# Recognizing a PadR-family regulator with a minibinder

This site posed a problem of mixed chemistry. A binder had to satisfy backbone amides and small polar groups at the start of one helix, cover exposed rings on another, and accommodate two arginines on a nearby loop. The target was a DNA-binding transcriptional regulator of the PadR family from Haloferacales, possibly a single domain of it.

Target sequence: MFELTGFQRDLLYVIAGSDQPSGQEIKERIGKDVGEVNHGRLYPNLDALVEEGLVEKGQQDRRTNYYKISEEGWQAIERRREWEDQYVSLGE

Starting minibinder, 67 residues: QSLAELLNNADFYYHYTQGYRLYERYLASGGSEAVALSEQDRFALEDFMRLSPEDRELVRRAAEAAQ

Co-folded model of the target and the binder:
Amino acid sequence: MFELTGFQRDLLYVIAGSDQPSGQEIKERIGKDVGEVNHGRLYPNLDALVEEGLVEKGQQDRRTNYYKISEEGWQAIERRREWEDQYVSLGE
Amino acid sequence: QSLAELLNNADFYYHYTQGYRLYERYLASGGSEAVALSEQDRFALEDFMRLSPEDRELVRRAAEAAQ
């Protein structure tokens, strides 16, 4: 989690908050917040999350993959949130 | 629907460009790496290999343009 780029972290949160999204669905959702994301930026960063074990890639159909947060990915989010709480309290 | 139009969809773009990358890796290895492919990657490689030479070139250009 802490060694991820900001973009990779944003992708991880989008995937965790979605129901097994395809790459196109991820692109659409994250683009609403960070601006349009081209294919060349999206997929290397998704593959990096898969290689780190934070995200799992599966097959939605023959030509479409889905992405799913792994157990380790969920734990990494929990650790990040706990770390953030050590330094920043919002509306407590 | 033309391949060029399909490549505007991110999922199809990834599918075909992954097939291209696997094909290039396979050629570079002398054919030894095809044995270890996941089902997903095998489909991508097969679908790329079924493309015409013109369409293979289109996919190659799309993959390189994203860099």

All structures and effects described here were computational predictions, with no laboratory measurement behind them.

At the start, the binder's second helix lay against the target's Ser22, Gly23, Gln24, His39, Tyr43 and Arg63. Its fourth helix offered Glu46 and Asp47 to the target's Arg62. In each round a script mutated the best design so far, called the baseline, and the variant was compared with it.

## Round 1: R56Q

R56Q scored level with the baseline and was not kept. Neither arginine nor glutamine at this position in the binder's fifth helix made a lasting contact with the target, so the lost charge apparently mattered little.

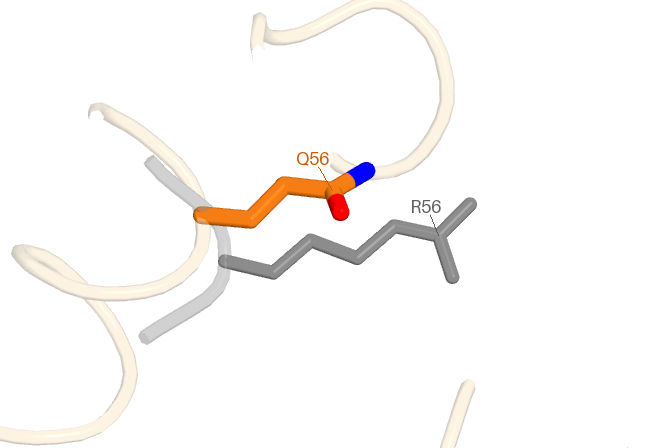
R56Q, with no target residue near enough to draw; close-ups show the old side chain in gray, the new in orange and target residues in blue. Only one of the repeated predictions is pictured each time, with dashes for its possible hydrogen bonds; some don't hold up in repeat predictions, and the text doesn't count them.

## Round 2: Y14L and A66G

Together, Y14L and A66G made no appreciable difference, and the baseline stood. Leucine preserved the binder's contact with target Tyr43 but could not repeat Tyr14's hydrogen bond to target Lys57. Near the binder's C terminus, Gly66 gained a backbone hydrogen bond to target Gly40, while binder Asp11 stopped packing against Gln24. Gains and losses may have cancelled.

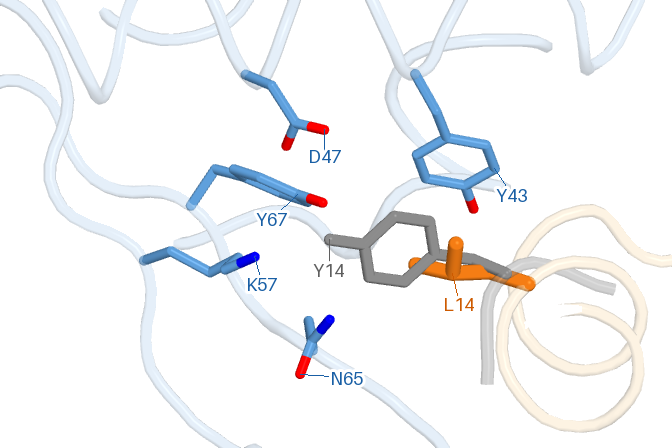
Y14L beside target Tyr43, Asp47 and Lys57.

## Round 3: N9H and A10T

The variant carrying N9H and A10T scored below the baseline and was dropped. It had no reliably modelled position on the target. Binder Asn9, in a loop, had only grazed the target, but Ala10 had nestled against target Gln24 and Tyr43 and hydrogen-bonded to both through its backbone. A branched threonine may have crowded that spot, although the histidine could also have been responsible.

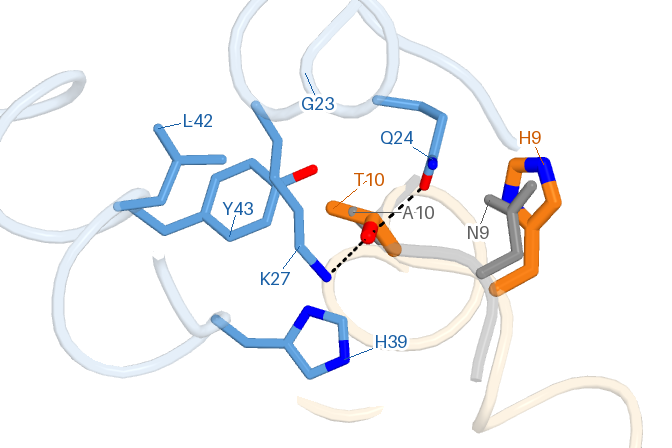
A10T and N9H near target Gln24, Lys27, His39 and Tyr43.

## Round 4: F12Y

Predicted binding was essentially unchanged by F12Y, which was not retained. Either ring, projecting from the binder's second helix, rested against target Arg63. Aromatic faces suit arginine's flat, charged end, and the added hydroxyl found no partner on the target.

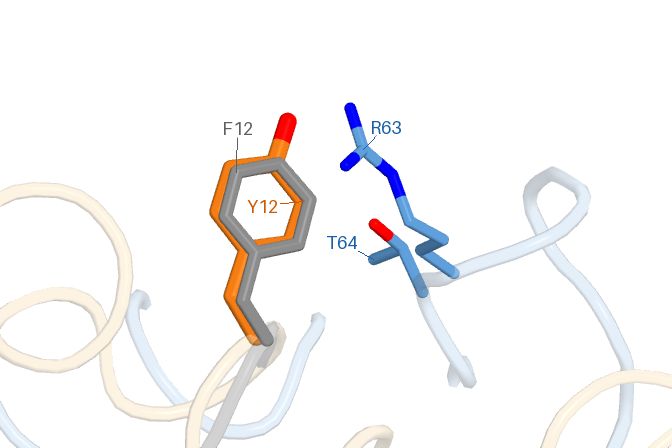
F12Y beside target Arg63 and Thr64.

## Round 5: R50A

With R50A the design scored about the same, so Arg50 stayed. This residue of the binder's fourth helix sat close to target Arg62, and alanine removed the meeting of like charges without adding a contact. Perhaps the binder's nearby Glu46 and Asp47 already offset the repulsion.

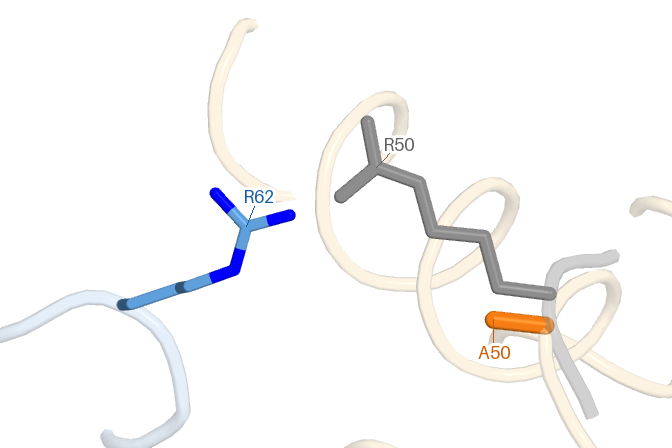
R50A near target Arg62.

## Round 6: N8Q and Y13A

N8Q with Y13A was predicted to bind more tightly and became the baseline. Position 8, in the binder's first helix, merely traded a glancing contact with target His39 for one with Gln24. Binder Tyr13 had lain against both His39 and Tyr43, whereas alanine reached only His39.

Elsewhere, binder Asp11 gained side-chain and backbone hydrogen bonds to Tyr43 and packed against Gly23. Binder Ala10 lost its packing with Tyr43, and Tyr14 gave up target Lys57, bonding instead to the target's Asp47. Removing a bulky ring may have let the helix settle differently, but neither mutation was tested alone.

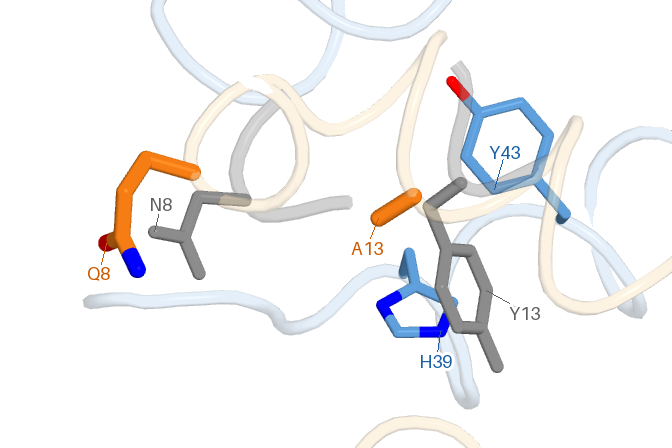
Y13A and N8Q, with target His39 and Tyr43.

## Round 7: Y14E and D47Y

Combining Y14E and D47Y gave a design that scored far below the baseline and was discarded. No dependable complex emerged. The first mutation replaced a ring lying on target Tyr43 with a carboxylate that could have been repelled by the target's Asp47. The second removed the salt bridge from the binder's own Asp47 to target Arg62. Either loss could have been decisive.

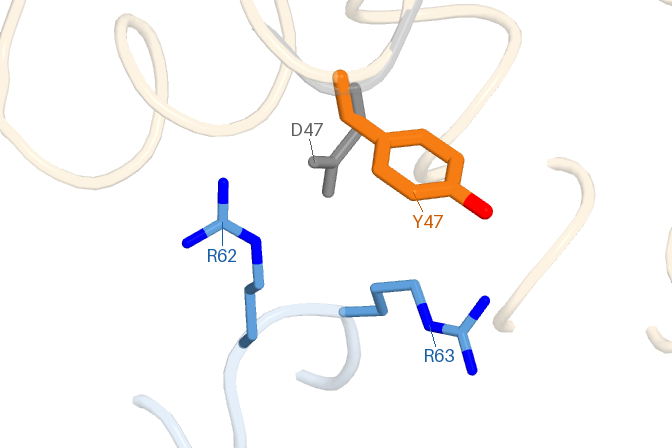
D47Y laid onto the earlier design's pose, near target Arg62 and Arg63.

## Round 8: H15F and A66T

Much weaker binding was predicted for H15F with A66T, and the pair was rejected. Binder His15 had rested against target Arg63, and Ala66 by now lay against target His39. Phenylalanine removed the ring's polar nitrogens and threonine added a branch, but the variant's placement was too uncertain to show which mattered.

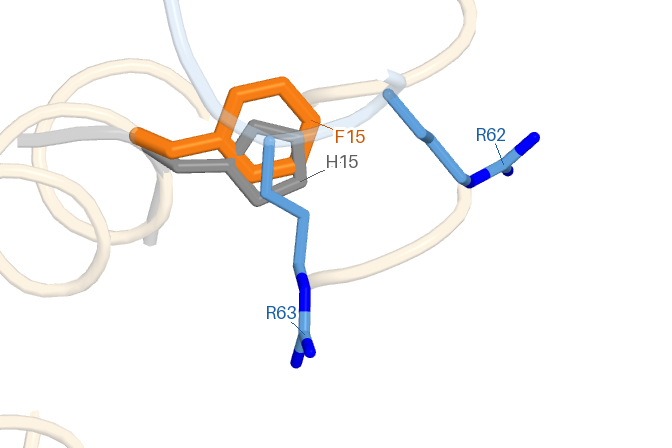
H15F laid onto the earlier design's pose, near target Arg62 and Arg63.

## Round 9: A10I and H15D

A10I and H15D together scored far below the baseline and went no further. Again the model could not settle on a binding position. Isoleucine added branched bulk where binder Ala10 approached target Gln24, as threonine had. Aspartate might have complemented target Arg63 in charge, but it removed the ring that had lain against it. The two effects could not be separated.

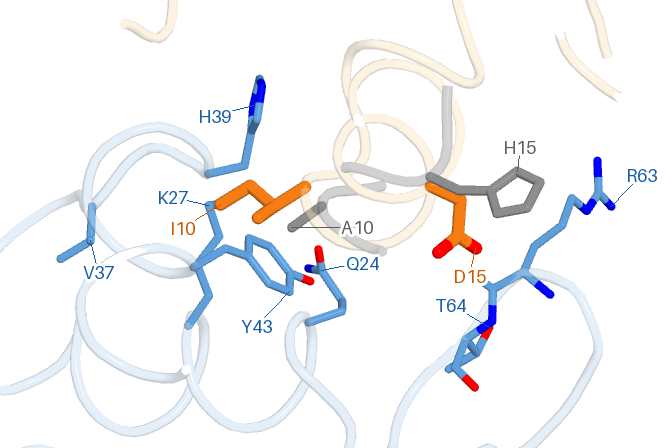
H15D and A10I laid onto the earlier design's pose, with target Gln24, Tyr43 and Arg63.

## Round 10: L6E

L6E scored above the baseline and replaced it. Leucine in the binder's first helix had hardly reached target Arg63, whereas glutamate formed a salt bridge with it. Binder Thr17 also came to rest against target His39. The gain probably arose from giving the arginine a charged partner while binder Phe12 and His15 continued to flank it.

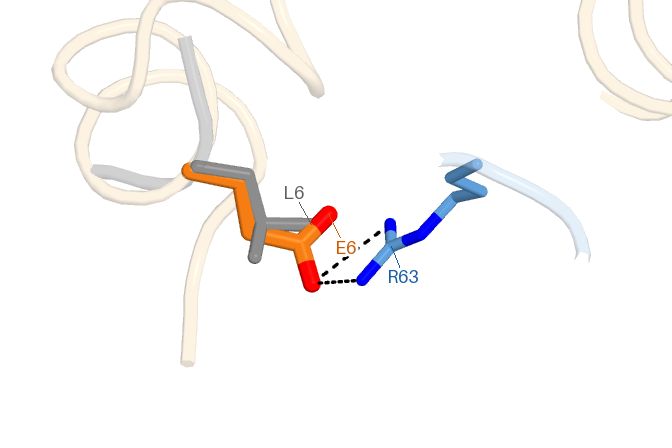
L6E beside target Arg63.

## Round 11: Y14G

On its own, Y14G was predicted to bind much more weakly, and it was set aside. Binder Tyr14 had covered target Tyr43 and hydrogen-bonded to target Asp47, while glycine only brushed His39 and Tyr43. Since leucine had been tolerated in round 2, lost nonpolar surface seemed a likelier cause than the lost hydrogen bond. Glycine may also have loosened the helix.

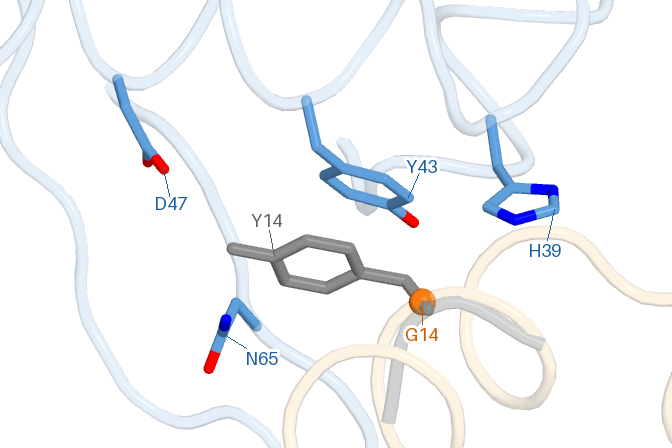
Y14G near target His39, Tyr43 and Asp47.

## Round 12: A66M

A66M scored far below the baseline, so alanine remained. Methionine at the end of the binder's fifth helix kept contact with target His39 and added Gly40, but binder Thr17 lost His39. The longer side chain may have propped the surfaces apart, costing more than its extra contact supplied.

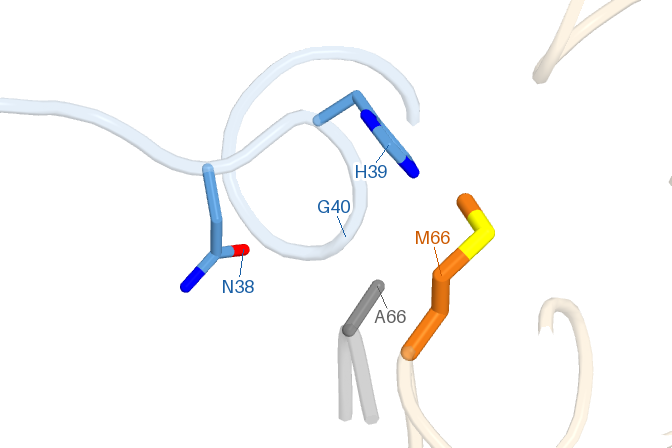
A66M beside target Asn38, His39 and Gly40.

## Round 13: Q8H

The outcome for Q8H was indistinguishable from the baseline, which kept Gln8. Both side chains at this binder position only skimmed target Gln24. That indifference hinted, without proving it, that Y13A had been the more influential mutation in round 6.

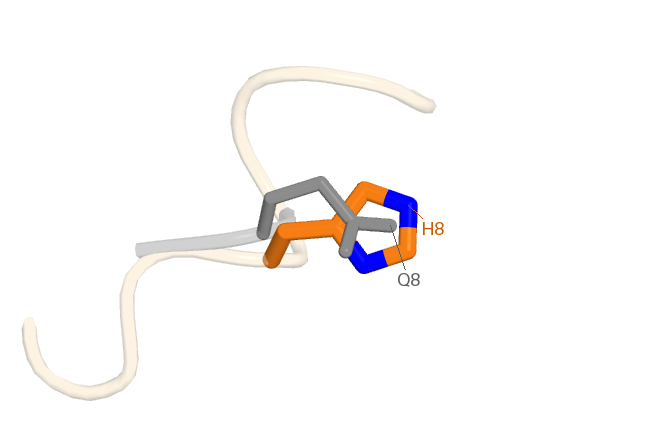
Q8H, with no target residue near enough to draw.

## Round 14: D11E and F43Y

Predicted binding became much weaker with D11E and F43Y, and neither was adopted. Binder residue 43 lay against target Arg62 with or without the hydroxyl. Binder Glu11 still hydrogen-bonded to target Tyr43 and the backbone of Gly23 and Gln24, but it lost the hydrogen bond to Ser22. The backbone of binder residues 10 and 11 also stopped bonding to Tyr43. One extra methylene plausibly displaced this network, though F43Y could not be excluded.

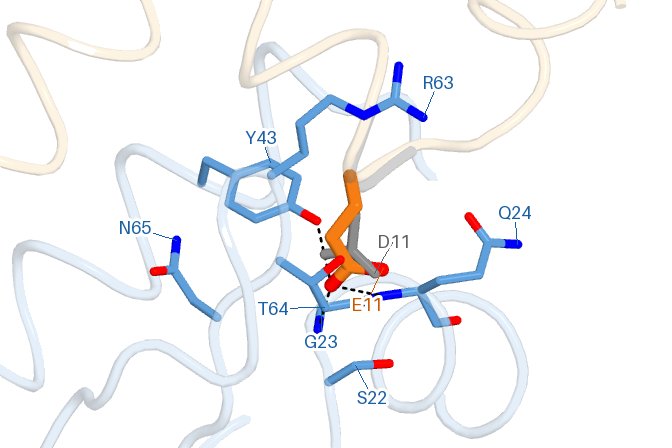
D11E among target Ser22, Gly23, Gln24, Tyr43 and Thr64.

## Round 15: A66H

A66H scored below the baseline and was not taken forward. The binder's new histidine touched target Asn38 as well as His39, yet, as with methionine, wider contact did not help. The position seemed to favor a small residue, although the contacts did not explain why histidine cost less than methionine.

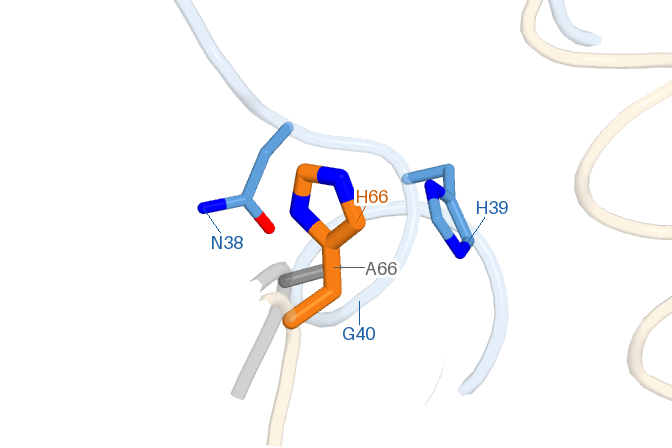
A66H beside target Asn38, His39 and Gly40.

## Round 16: Y14W

Tighter binding was predicted for Y14W, which became the new baseline. Tryptophan gave up tyrosine's hydrogen bond to target Asp47 but spread across target His39, Tyr43 and Pro44, and binder Ala66 gained contact with Asn38. The broad indole probably covered this ring-rich patch more fully. That reading fitted the tolerance of leucine and the poor results of the glycine and glutamate variants.

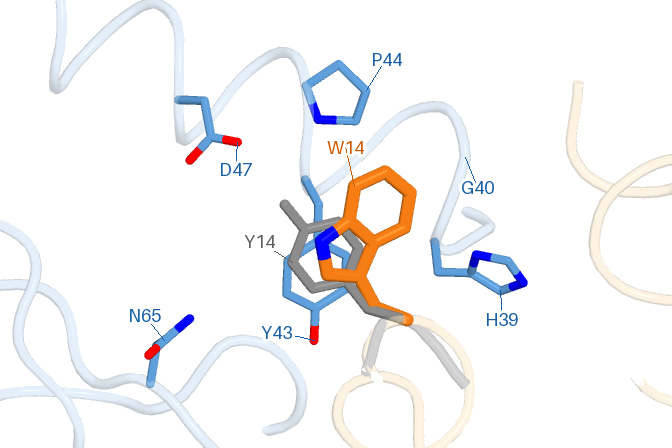
Y14W among target His39, Tyr43, Pro44 and Asp47.

## Round 17: D11H

D11H scored far below the baseline and was rejected. The variant could not be placed on the target with confidence. Binder Asp11 had hydrogen-bonded to target Ser22, Tyr43 and the backbone of Gly23 and Gln24. A compact carboxylate suits the exposed amides and partial positive charge at the start of a helix, and a bulkier, largely neutral imidazole presumably could not take its place.

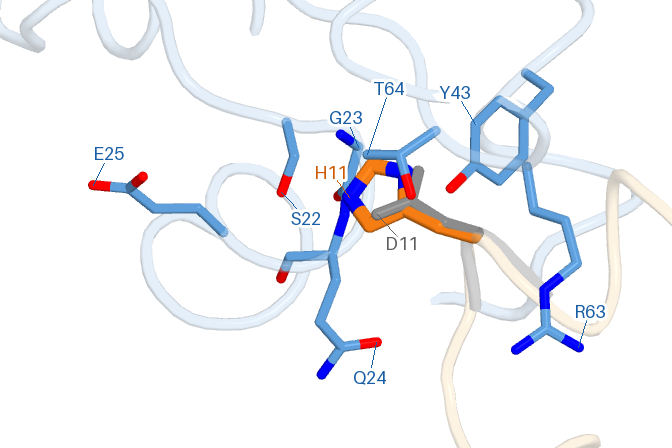
D11H laid onto the earlier design's pose, among target Ser22, Gly23, Gln24 and Tyr43.

## The resulting design

The best design was that of round 16, carrying L6E, N8Q, Y13A and Y14W. It scored far above the starting minibinder, and its interface was modelled with confidence.

Final sequence: QSLAEELQNADFAWHYTQGYRLYERYLASGGSEAVALSEQDRFALEDFMRLSPEDRELVRRAAEAAQ

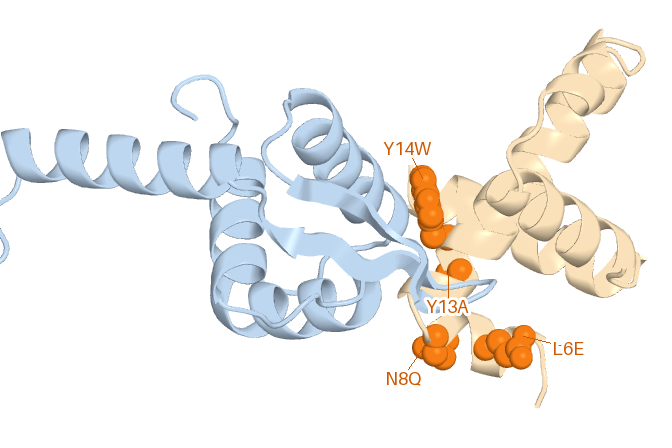
The whole final complex, with the target in pale blue, the binder in pale orange and side chains that differ from the start as orange spheres.

## What the predictions favored at this site

The binder's second helix carried the core of the interface. The predictions favored aspartate at position 11, reaching the target's Ser22, Gly23, Gln24 and Tyr43, and a large nonpolar side chain at 14, with tryptophan the best of those tried over His39, Tyr43 and Pro44. Small residues were favored around them: alanine at 66 and, on the evidence of paired mutations, at 10 and 13.

The target's arginine loop was best served by acids and rings. Binder Glu6 paired with Arg63, alongside Phe12, His15 and Tyr16. Binder Glu46, Asp47 and Phe43 met Arg62, though their individual worth was never isolated. The single substitutions at binder positions 8, 12, 50 and 56 made little difference.

The predictions argued against replacing Asp11, stripping the side chain from position 14 or enlarging Ala66. Less certainly, they disfavored branching at 10, an acid at 14, and replacing the binder's His15 or Asp47. Added bulk was rewarded at position 14, where the target offered a broad surface to cover, and penalized at 66, even though it made more contact there.